The target is a DUF1289 domain-containing protein from Gammaproteobacteria.

Target sequence: MTQISRSQGESSPRKPDVPTAMRDLIQTLRATLPFGVPEAQICSGNCQGCSRTLLDFLESELDDWERRLAAGERLGLSEFSRLIQTSHKVRRVLIRNGLLAAGD

Starting minibinder: DRRERLRALSEEEKERLVERQRELFLGFVRFAVRAAKELEFSPEERARLRAFLRREERRHVPILRRLAEEAGLSPEEAVERFEADVDALIAALQ

All structures and effects on binding described here are a model's predictions, not measurements.

## Step 1: F52V

F52V scores far below the starting design, our first reference. In the binder's second helix, Phe52 rests against the target's Asp56, Phe57 and Ser60. With valine, the model finds no reliable placement for the binder, perhaps because this short, branched side chain cannot cover the same surface.

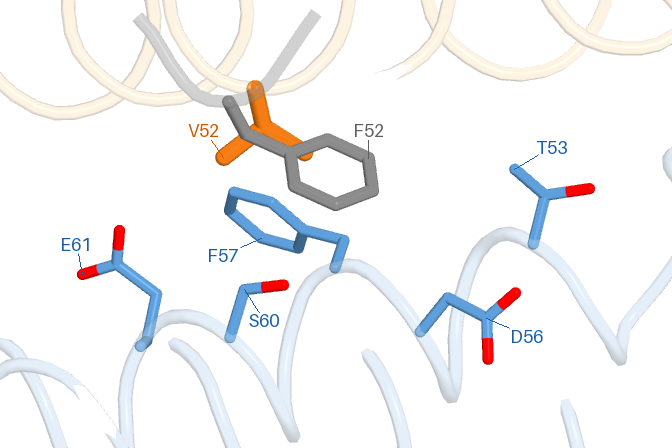
F52V near target Asp56, Phe57 and Ser60, with the old side chain gray, the new one orange and target residues blue. Each close-up shows one of several predicted models, with close polar atoms joined by dashes; a bond that most other predictions lack is treated as absent in the text.

## Step 2: R48Y

With R48Y, computed binding goes down sharply. Arg48, a helical turn from Phe52, lies against the target's Phe57 and forms a salt bridge with its Glu61. Tyrosine offers a ring for packing but no positive charge, which may be why the modelled complex becomes uncertain.

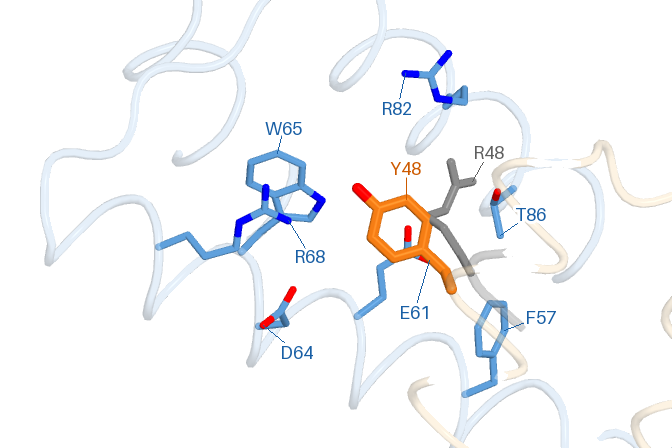
R48Y among target Phe57, Glu61, Arg68 and Thr86.

## Step 3: F52L

F52L is expected to reduce affinity greatly. Leucine is hydrophobic and reaches farther than valine, yet it too yields no dependable binding mode. The target patch of Asp56, Phe57 and Ser60 seems to prefer the broad, flat face of phenylalanine.

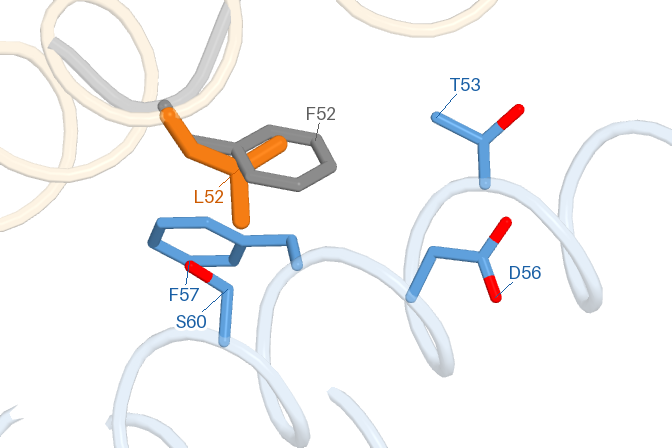
F52L laid onto the reference pose, beside target Asp56, Phe57 and Ser60.

## Step 4: D1S

The substitution D1S scores above the reference and is carried forward. Neither aspartate nor serine at the binder's N-terminus touches the target consistently, so the contacts do not explain the gain.

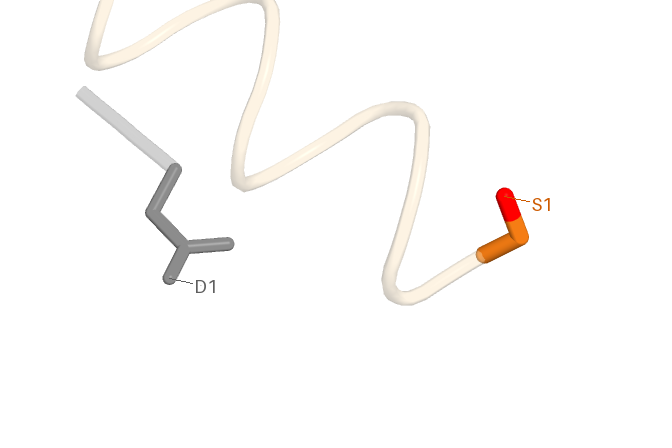
D1S with the old binder laid onto the new pose and no target residue close enough to draw.

## Step 5: E45D

E45D is expected to hurt considerably. From the second helix, Glu45 hydrogen-bonds to target Thr86 and lies along target Lys89, forming a salt bridge with it. Aspartate keeps the charge but is one carbon shorter, and the binder can no longer be placed with confidence. Charge without reach is apparently not enough.

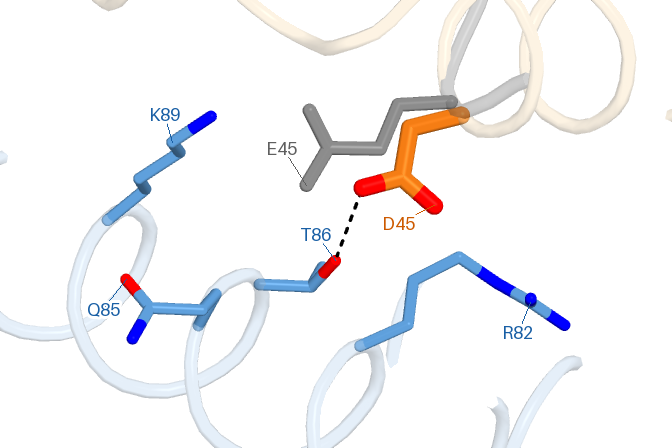
E45D beside target Thr86 and Lys89.

## Step 6: L39G

Computed binding goes up substantially with L39G, and D1S/L39G becomes the reference. Leu39, at the end of the first helix, leans on the target's Lys89 and Val93, whereas Gly39 makes a backbone hydrogen bond to target Arg92.

Elsewhere, binder Glu45 now packs against target Thr86, and binder Arg48 hydrogen-bonds to that threonine and no longer sits near the like-charged target Arg68. Binder Glu38 loses its salt bridge to target Arg96. Removing leucine may let the wider interface settle more favorably.

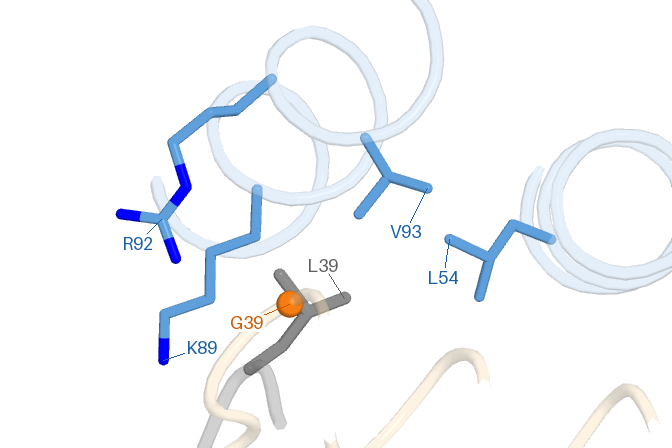
L39G near target Lys89, Arg92 and Val93.

## Step 7: G39Y

G39Y leaves computed binding about unchanged, so glycine stays. Tyrosine trades the backbone hydrogen bond for packing against target Arg92 and Val93. The binder's Phe28 and Phe31 gain contact with target Cys50 and Val93, respectively, while its Phe41 leaves target Phe57. These gains and losses plausibly cancel.

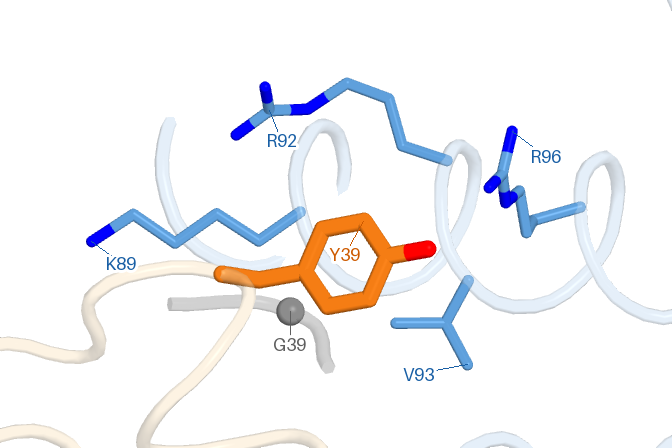
G39Y alongside target Arg92 and Val93.

## Step 8: R48Q

R48Q is expected to reduce affinity markedly. Glutamine still touches target Phe57 but gives up arginine's salt bridge to Glu61 and hydrogen bond to Thr86. Binder Phe41 also loses contact with Phe57. Together with R48Y, this suggests that the position needs a long, positively charged side chain as well as packing.

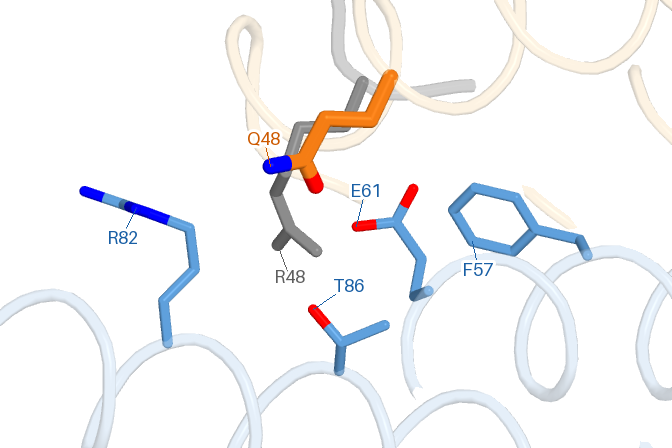
R48Q with target Phe57, Glu61 and Thr86.

## Step 9: E45S

The E45S variant scores far below the reference. Glu45 hydrogen-bonds to both the side chain and backbone of target Thr86 while pairing with target Lys89. Serine can form hydrogen bonds but is neutral and probably too short to span these partners, and no convincing complex emerges.

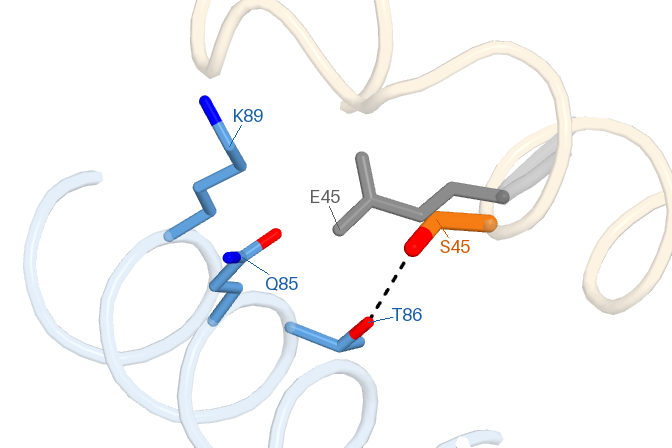
E45S next to target Gln85, Thr86 and Lys89.

## Step 10: E40Y

E40Y, in the loop between the binder's first and second helices, is expected to hurt a great deal. Its backbone hydrogen bond to target Lys89 survives, but packing is lost between binder Phe41 and target Phe57, and between binder Glu45 and target Thr86. A residue that touches the target through its backbone may still influence how its neighbors sit.

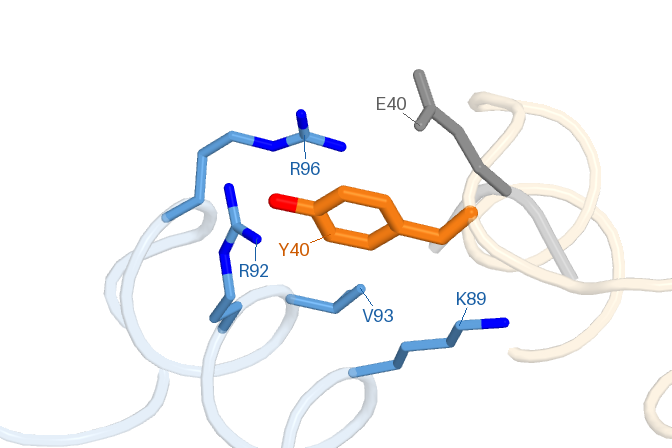
E40Y near target Lys89 and Arg92.

## Step 11: G39W

With G39W, computed binding goes down steeply. The glycine design has a backbone hydrogen bond to target Arg92, while the tryptophan variant has no trustworthy pose. The fused rings may fit poorly here, though size alone cannot explain the position: tyrosine matches glycine, while the smaller leucine does much worse than either.

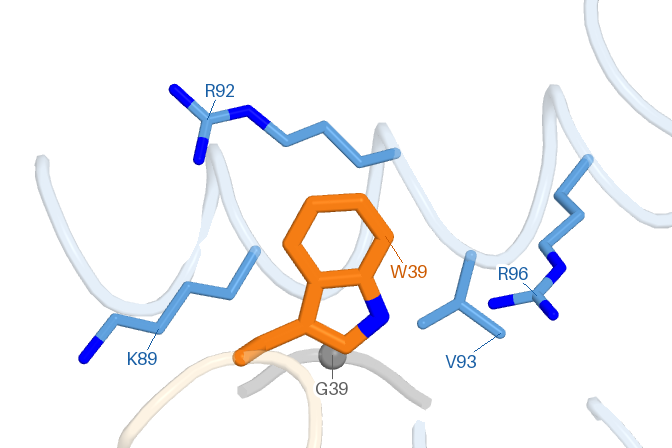
G39W among target Lys89, Arg92, Val93 and Arg96.

## Step 12: E45K

The charge reversal E45K is expected to reduce affinity severely. It puts a positive side chain where glutamate pairs with target Lys89, and the model cannot settle on an arrangement. Repulsion may contribute, but since aspartate and serine also fare badly, losing glutamate's combined length and charge is the simpler explanation.

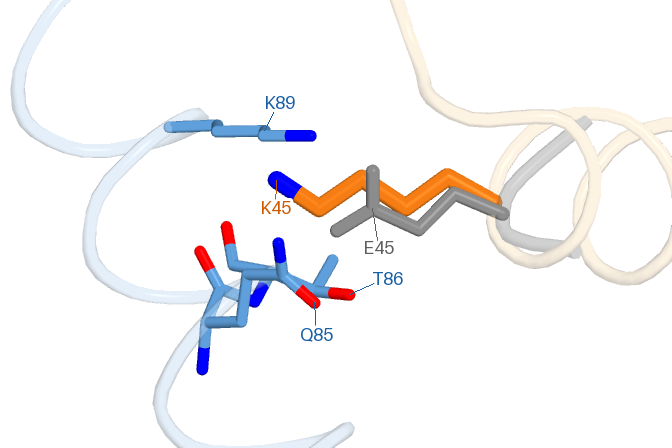
E45K laid onto the reference pose, near target Thr86 and Lys89.

## Step 13: A35E

A35E is expected to enhance affinity, making D1S/L39G/A35E the reference. Ala35, in the first helix, touches only target Leu54. Glutamate keeps that contact, extends to target Val93, and hydrogen-bonds to Ser51 and the backbone of Leu54. It probably suits this mixed surface because its carbon stem meets hydrophobic residues while its carboxylate reaches polar groups.

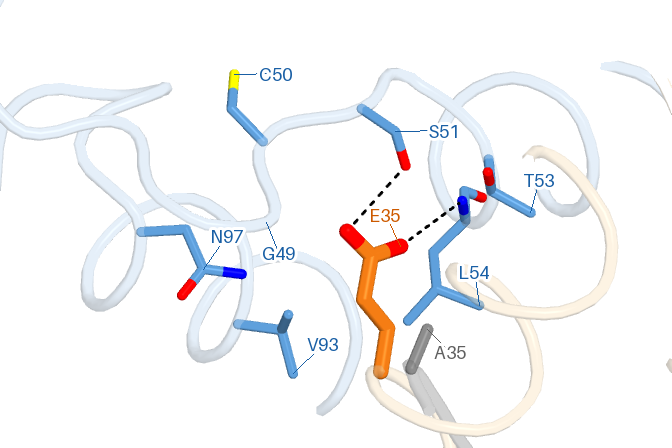
A35E beside target Ser51, Leu54 and Val93.

## Step 14: A32I

A32I scores far below the new reference. Ala32, also in the first helix, sits against target Thr53. Isoleucine reaches Leu54 as well, but the binder shifts. Its Phe31 gains contact with target Leu54 and its Glu35 forms a salt bridge with target Arg96, while its Phe41 loses both Leu54 and Phe57. The extra bulk seems to push the binder out of a better fit.

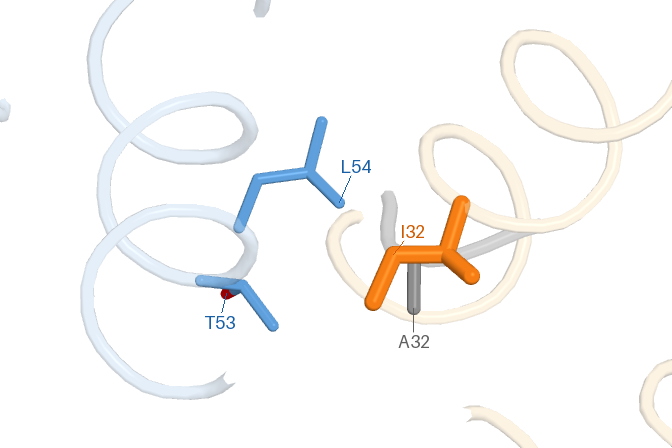
A32I next to target Thr53 and Leu54.

## Step 15: F52G

F52G is expected to hurt badly. Glycine removes the ring that covers target Asp56, Phe57 and Ser60, leaving the binder's position unresolved. It may also weaken the helix, but the missing aromatic surface is what it shares with valine and leucine.

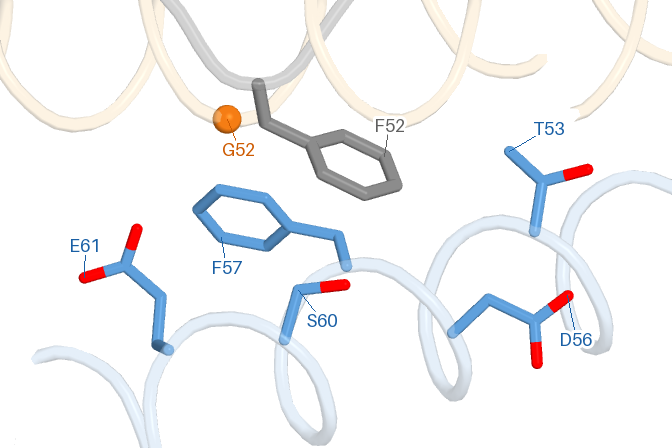
F52G with target Asp56, Phe57 and Ser60.

## Step 16: F31S

F31S scores about level with the reference and is not adopted. Phe31, in the first helix, rests on the target's loop residues Gly49 and Ser51, whereas serine only grazes Ser51 and Thr53. Binder Glu44 also loses contact with target Arg82. Unlike Phe52, this ring appears to contribute little.

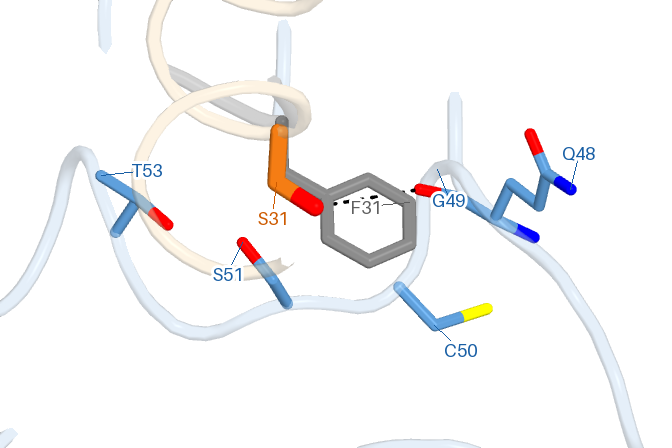
F31S near target Gly49, Ser51 and Thr53.

## The resulting design

The best design overall is D1S/L39G/A35E, which scores far above the start and has a confidently predicted interface.

Final sequence: SRRERLRALSEEEKERLVERQRELFLGFVRFAVREAKEGEFSPEERARLRAFLRREERRHVPILRRLAEEAGLSPEEAVERFEADVDALIAALQ

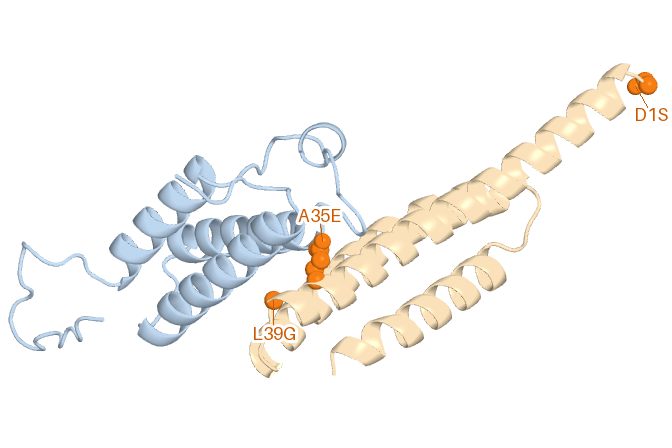
The final complex, with the target pale blue, the binder pale orange and side chains that differ from the start as orange spheres.

Against this target, the predictions favor a binder anchored by its second helix. Position 45 calls for glutamate to reach target Thr86 and Lys89, position 48 for arginine to engage Phe57, Glu61 and Thr86, and position 52 for phenylalanine to cover Asp56, Phe57 and Ser60. Every replacement tried at these positions, however conservative, is expected to reduce affinity greatly.

In the binder's first helix and the following loop, the predictions favor a small alanine at 32, a hydrogen-bonding glutamate at 35, glycine or tyrosine at 39, and glutamate at 40. Position 31 accepts either phenylalanine or serine. They argue against leucine or tryptophan at 39, and against isoleucine at 32 or tyrosine at 40, both of which draw binder Phe41 away from target Phe57.